Mutations in a minibinder against an RsbRD N-terminal domain protein

The target is an RsbT co-antagonist protein RsbRD N-terminal domain-containing protein from unclassified Desulfobacterales.

Target sequence: MELDELNQLLRKRKKDLVEKWFHSVIETYPADGSRFFAGSRDPFTNPVGNTFRKELSELFDRLMDAGENDPLQIGTCLDPMIRIRAVQNFLPSQAIGFMFDFKKILRQDLGDTLQSPGFQDAFVKLEERIDAFGLIAFNNYMQCREKIYQLKTDDIRERTFRAFQRAGLVHEITQDKTEPENYH

Starting binder sequence: MRYLSLPTITRSQARRLLRRARRFGLVPPDSEPDEDDDEFEFFTFRIGGIEFVVDENEDGEYDLEFEVD

Every structure and outcome here is a computed prediction, and none comes from an assay.

1. Is the design with Met1 to Tyr, Leu17 to Ala and Leu26 to Thr an improvement or a regression in binding? A predicted regression from the starting sequence, which remains the parent. On the first strand, Tyr1 gains a hydrogen bond to the target's Asp155 but loses Leu151. Helical Ala17 only grazes the target's Thr45, and loop residue Thr26 lets go of its Phe36. Lost hydrophobic packing may be the cost, though no single mutation can be blamed.

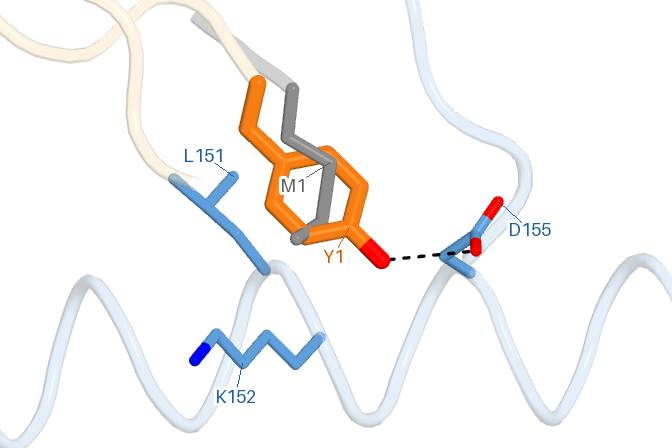
Met1 to Tyr beside Leu151, Lys152 and Asp155, with the old side chain gray, the new one orange and target residues blue. Here and below, any dashes link polar atoms that lie close in one sampled model; the text goes by what most predictions agree on, which may be fewer bonds.

2. Does binding get worse or better with Leu6 to Phe? Better, the prediction says, and this design becomes the parent sequence. Both side chains reach from a loop to the target's Pro47, so no new partner explains the gain. Aromatic rings often stack well against proline, which may favor Phe.

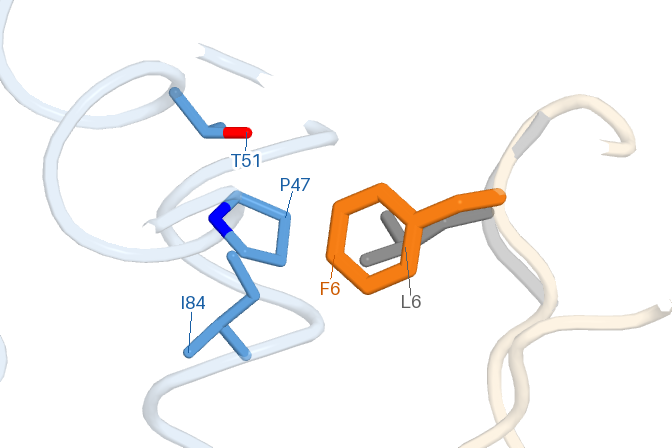
Leu6 to Phe with the target's Pro47, Thr51 and Ile84.

3. Could Leu26 to Phe weaken the interaction? Yes, it is predicted to, and the parent sequence stays. The ring keeps the target's Phe36 and reaches Asp32, but the binder's Phe45 loses Phe36 and its Ile47 loses Asp32. The extra bulk may displace these neighbors.

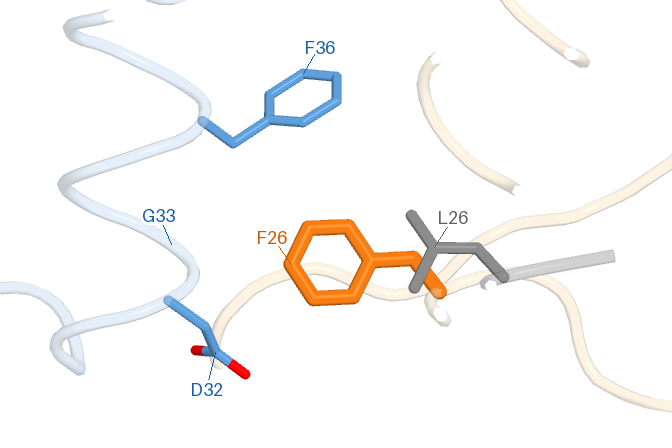
Leu26 to Phe with the target's Asp32, Gly33 and Phe36.

4. Is the design with Leu4 to Phe, Ile47 to Trp and Phe52 to Thr worse at binding than the parent sequence? Yes, far worse in the prediction, and it is dropped. In the parent, these strand residues cover the target's Arg83 and Ile84, its Asp32 to Phe37 patch, and its Val48, respectively. The new design has no reliable placement, so crowding by Trp or lost packing at Thr are only guesses.

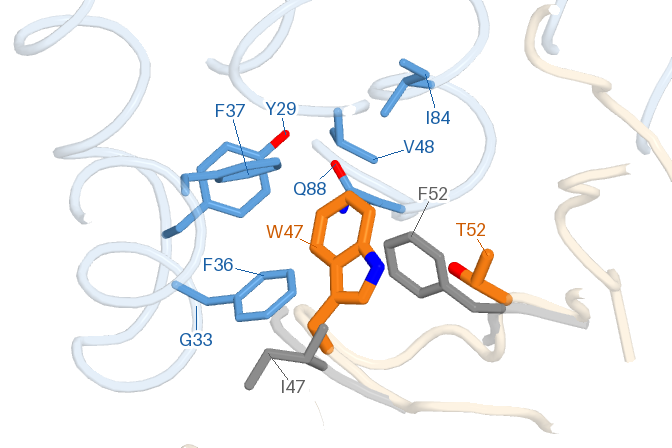
Ile47 to Trp and Phe52 to Thr with target residues including Phe36, Phe37 and Val48.

5. Would Arg16 to Glu make binding weaker or stronger? Much weaker, as modelled, so Arg stays. From the binder's helix, Arg16 forms a salt bridge with the target's Asp42. With Glu the binding position becomes uncertain, plausibly because reversing the charge turns attraction into repulsion.

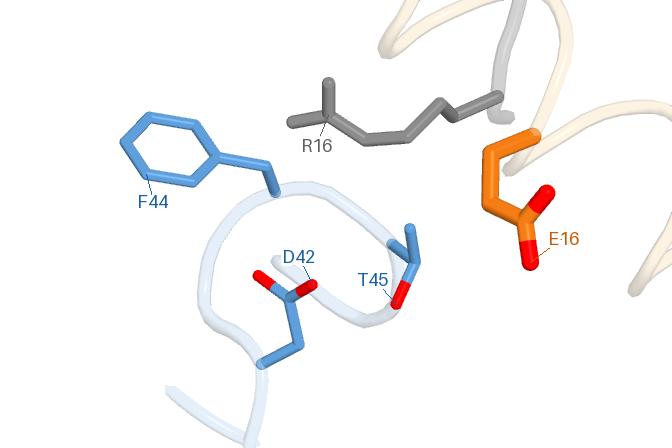
Arg16 to Glu with the target's Asp42, Phe44 and Thr45.

6. What does Gln13 to Glu do to affinity? It sharply reduces predicted affinity, and the parent sequence stands. This helix position still rests against the target's Phe44, while the binder's Phe66 loses Val48. Those contacts hardly explain so large a drop. A negative charge may be unwelcome against an aromatic ring, on a target loop that also carries Asp42.

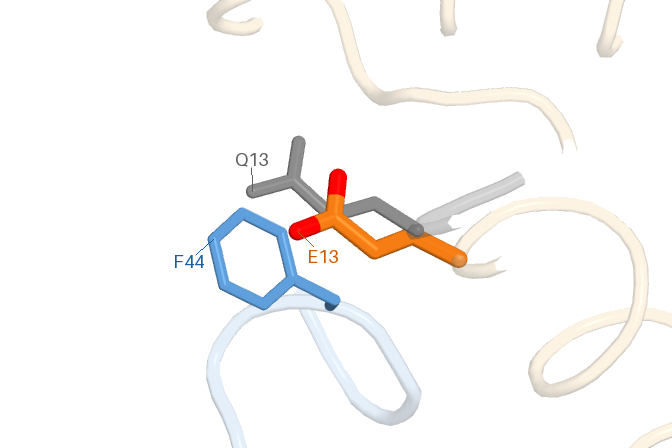
Gln13 to Glu with the target's Phe44.

7. Are Ile9 to Val and Ile47 to Val together an improvement or a regression? Neither; predicted binding is on par, and the parent sequence is kept. Loop residue Val9 still meets the target's Phe44, and Val47 keeps Asp32, Phe36 and Phe37 but loses Gly33. The binder's Gly48 gains a backbone hydrogen bond to Asp32 and its Ile50 reaches Phe37, perhaps making up for the shorter side chains.

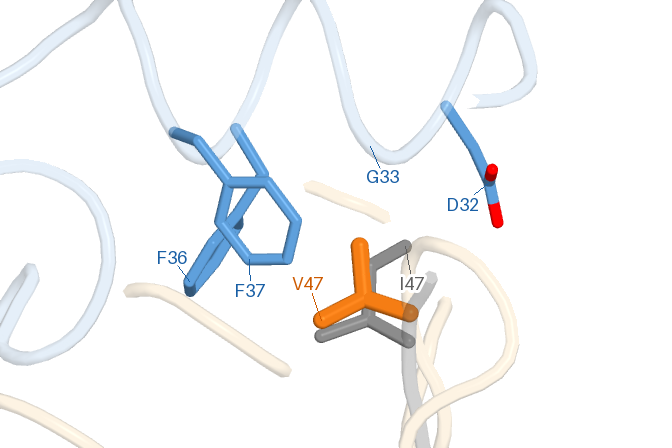
Ile47 to Val with the target's Asp32, Gly33, Phe36 and Phe37.

8. Does binding get worse or better with Tyr3 to Ser and Gln13 to Leu? It is predicted to get much worse, and neither is kept. Tyr3 lies against the target's Arg83, Val87, Cys144, Lys147 and Ile148, a surface Ser is probably too small to cover. Yet the Gln13 contact with the target's Phe44 is also at stake, and no dependable arrangement emerges to separate the effects.

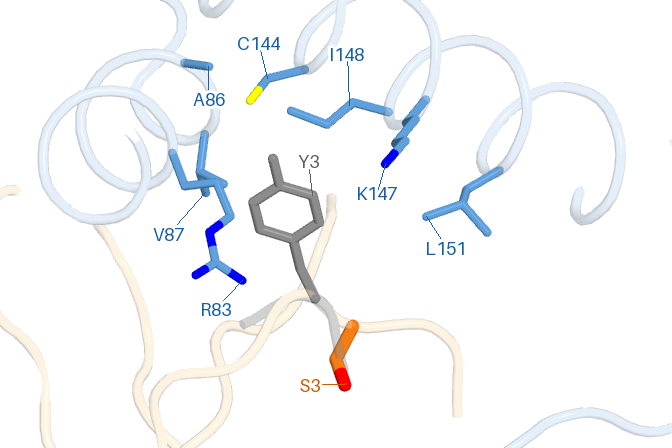
Tyr3 to Ser with target residues including Arg83, Val87, Lys147 and Ile148.

9. Could Phe52 to Ile weaken the interaction? Yes, weaker binding is expected, so Phe stays. The ring sits against the target's Val48, which Ile scarcely reaches, and the binder's Ile47 also loses Asp32. Being hydrophobic seems insufficient here without the size and shape of Phe.

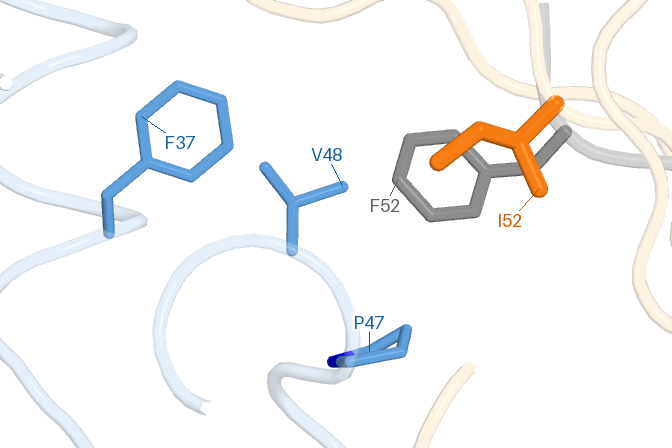
Phe52 to Ile with the target's Phe37, Pro47 and Val48.

10. Is the design with Ile9 to Val and Arg20 to Leu worse at binding than the parent sequence? Yes, it is predicted to be far worse and is set aside, with no clear position on the target. Helical Arg20 lies against the target's Phe36 and Thr45 and hydrogen bonds to their backbones, bonds a Leu side chain cannot make. Since Val9 is tolerated in design 7, Leu20 is the likelier cause.

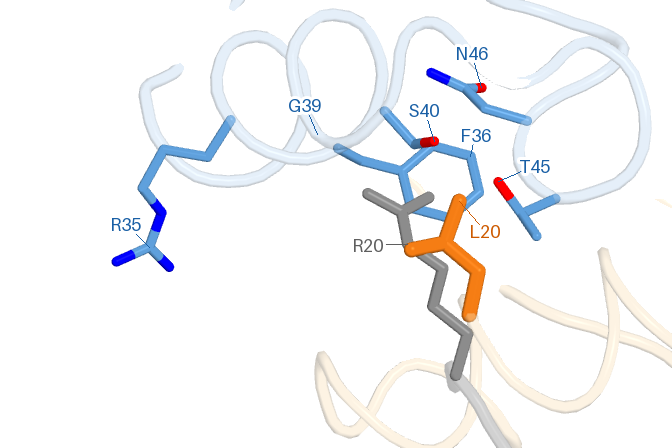
Arg20 to Leu with target residues including Phe36 and Thr45.

11. Would Gly48 to Ser with Phe52 to Leu bind more weakly or more strongly? More weakly, by prediction, leaving the parent sequence in place. Loop residue Ser48 keeps the backbone hydrogen bond to the target's Gln88 and adds bonds to Asp32 and the Gly33 backbone, while the binder's Tyr3 gains one to Arg83. Leu52, however, only brushes the target's Val48. As with Ile52, lost packing may matter, though Ser48 could carry its own cost.

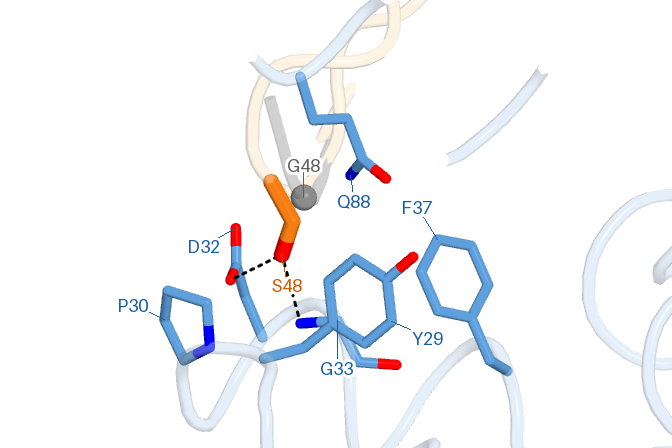
Gly48 to Ser with target residues including Asp32, Gly33 and Gln88.

12. What do Met1 to Lys and Phe6 to Leu do to affinity? They greatly lower computed affinity and are discarded. Lys1 keeps the target's Asp155 but loses Leu151 and Lys152, whose positive charge may repel it. Leu6 still meets the target's Pro47 but reverses the favorable mutation of design 2, so both probably contribute.

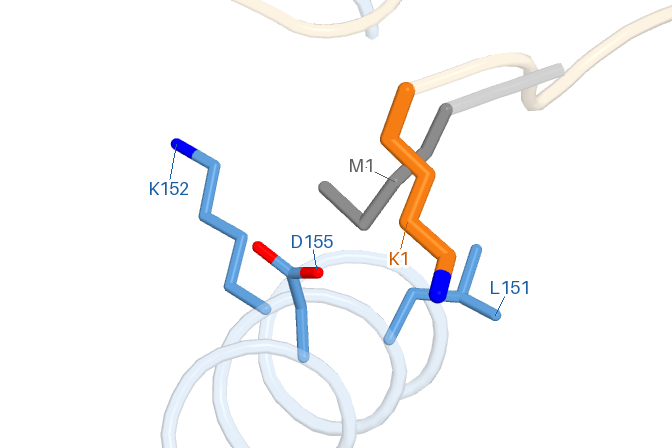
Met1 to Lys with the target's Leu151, Lys152 and Asp155.

13. Is the design with Leu4 to Gln, Leu17 to Lys and Arg20 to Gln an improvement or a regression? A large predicted regression, so the parent sequence stays. Polar residues replace the leucines that meet the target's Arg83, Ile84 and Thr45, and Gln may be too short for the bonds Arg20 makes to the target's backbone. The complex is too uncertain to show which matters most.

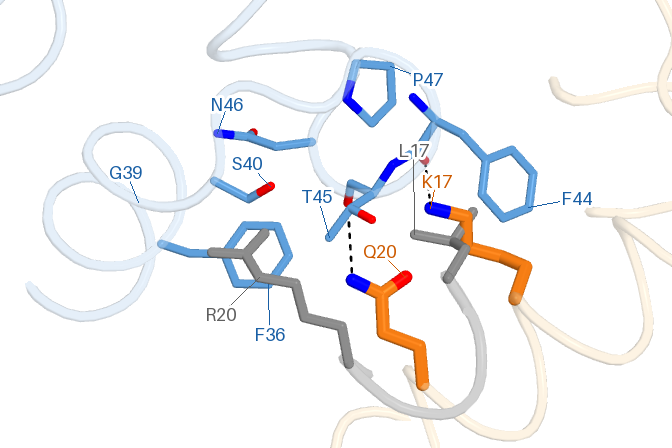
Arg20 to Gln and Leu17 to Lys with target residues including Phe36, Phe44 and Thr45.

14. Does binding get worse or better with Tyr3 to Phe, Leu4 to Ala and Phe52 to Trp? Much worse, the prediction says, and none is carried forward. Phe3 lacks the hydroxyl, Ala4 offers little to the target's Arg83 and Ile84, and Trp52 may be too bulky beside its Val48. These remain possibilities, since the binder finds no convincing fit.

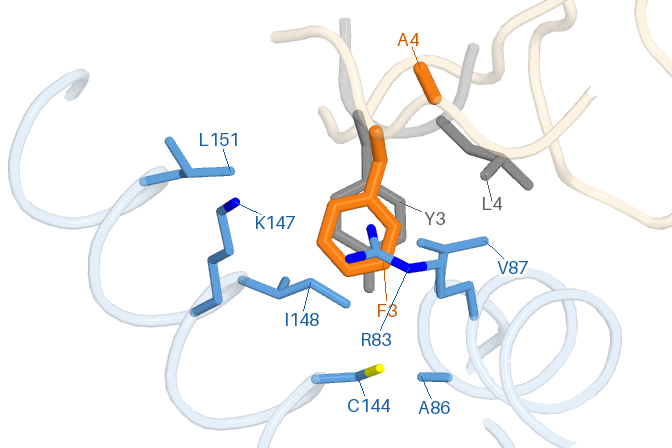
Tyr3 to Phe and Leu4 to Ala with target residues including Arg83, Val87 and Ile148.

15. Could Phe66 to Val with Asp69 to Arg weaken the interaction? Unlikely; the pair is predicted to strengthen it and becomes the parent sequence. On the last strand, position 66 trades the target's Val48 and Ile84 for Val87, while residue 69 remains only marginally in touch with Lys152. The binder's Tyr3 gains hydrogen bonds with the target's Arg83 and packing against Leu151. The smaller Val may let the sheet settle differently, but the charge reversal could also contribute.

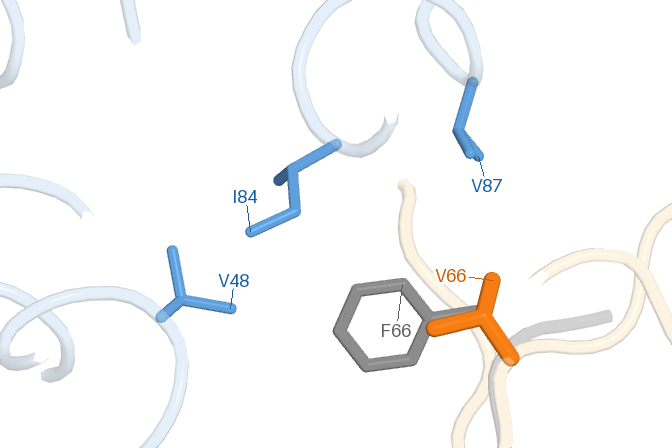
Phe66 to Val with the target's Val48, Ile84 and Val87.

16. Is the design with Leu4 to Phe, Tyr62 to Phe and Glu67 to Phe worse at binding than the parent sequence? No, it is predicted to be better, and all three are kept. Phe4 meets the target's Arg83 and Ile84 as Leu does, perhaps covering them more fully. Strand positions 62 and 67 have no lasting target contact before or after, and the binder's Tyr3 loses its backbone hydrogen bond to Arg83. The contacts leave the gain unexplained.

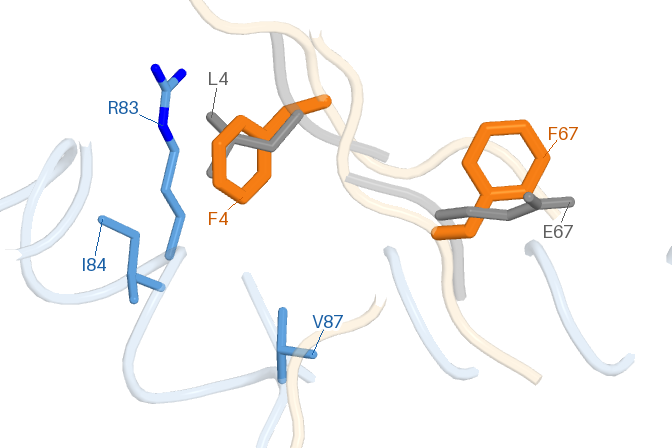
Leu4 to Phe and Glu67 to Phe with the target's Arg83, Ile84 and Val87.

Design 16 is the best overall, with a confidently modelled interface and far better predicted binding than the start. It carries Phe4, Phe6, Phe62, Val66, Phe67 and Arg69.

Final binder sequence: MRYFSFPTITRSQARRLLRRARRFGLVPPDSEPDEDDDEFEFFTFRIGGIEFVVDENEDGEFDLEVFVR

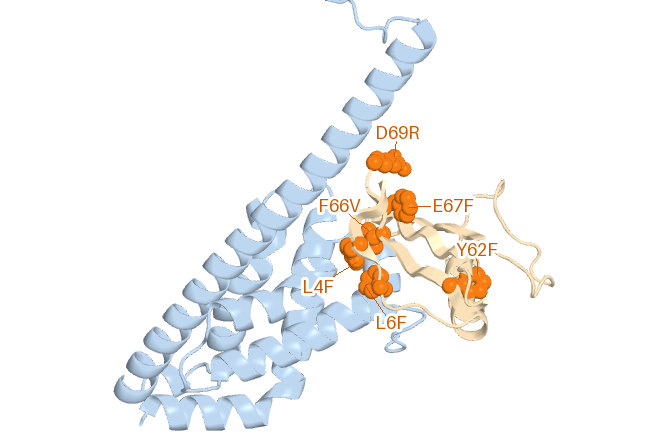
The final complex, with the target pale blue, the binder pale orange and side chains that differ from the start as orange spheres.

The predictions favor a binder that covers this target's hydrophobic patches with well-fitted side chains. Single mutations support Phe6 against the target's Pro47, Phe52 against Val48, and Leu26 rather than Phe against Phe36. On the binder's helix, they support positive Arg16 opposite the target's Asp42 and neutral Gln13 against Phe44.

Combined mutations suggest, less firmly, keeping Arg20 for the target's Phe36 and Thr45 backbones, Met1 by Leu151, Tyr3 across Val87 and Ile148, and Leu17 on Thr45. They also favor Leu or Phe at position 4 on the target's Ile84, Ile or Val at 47 on Phe36 and Phe37, and Val66 on Val87 when paired with Arg69.

The predictions argue against negative charge at binder positions 13 and 16, extra bulk at 26 and smaller side chains at 52. An added hydrogen bond does not by itself make a design better, particularly when packing is lost along with it.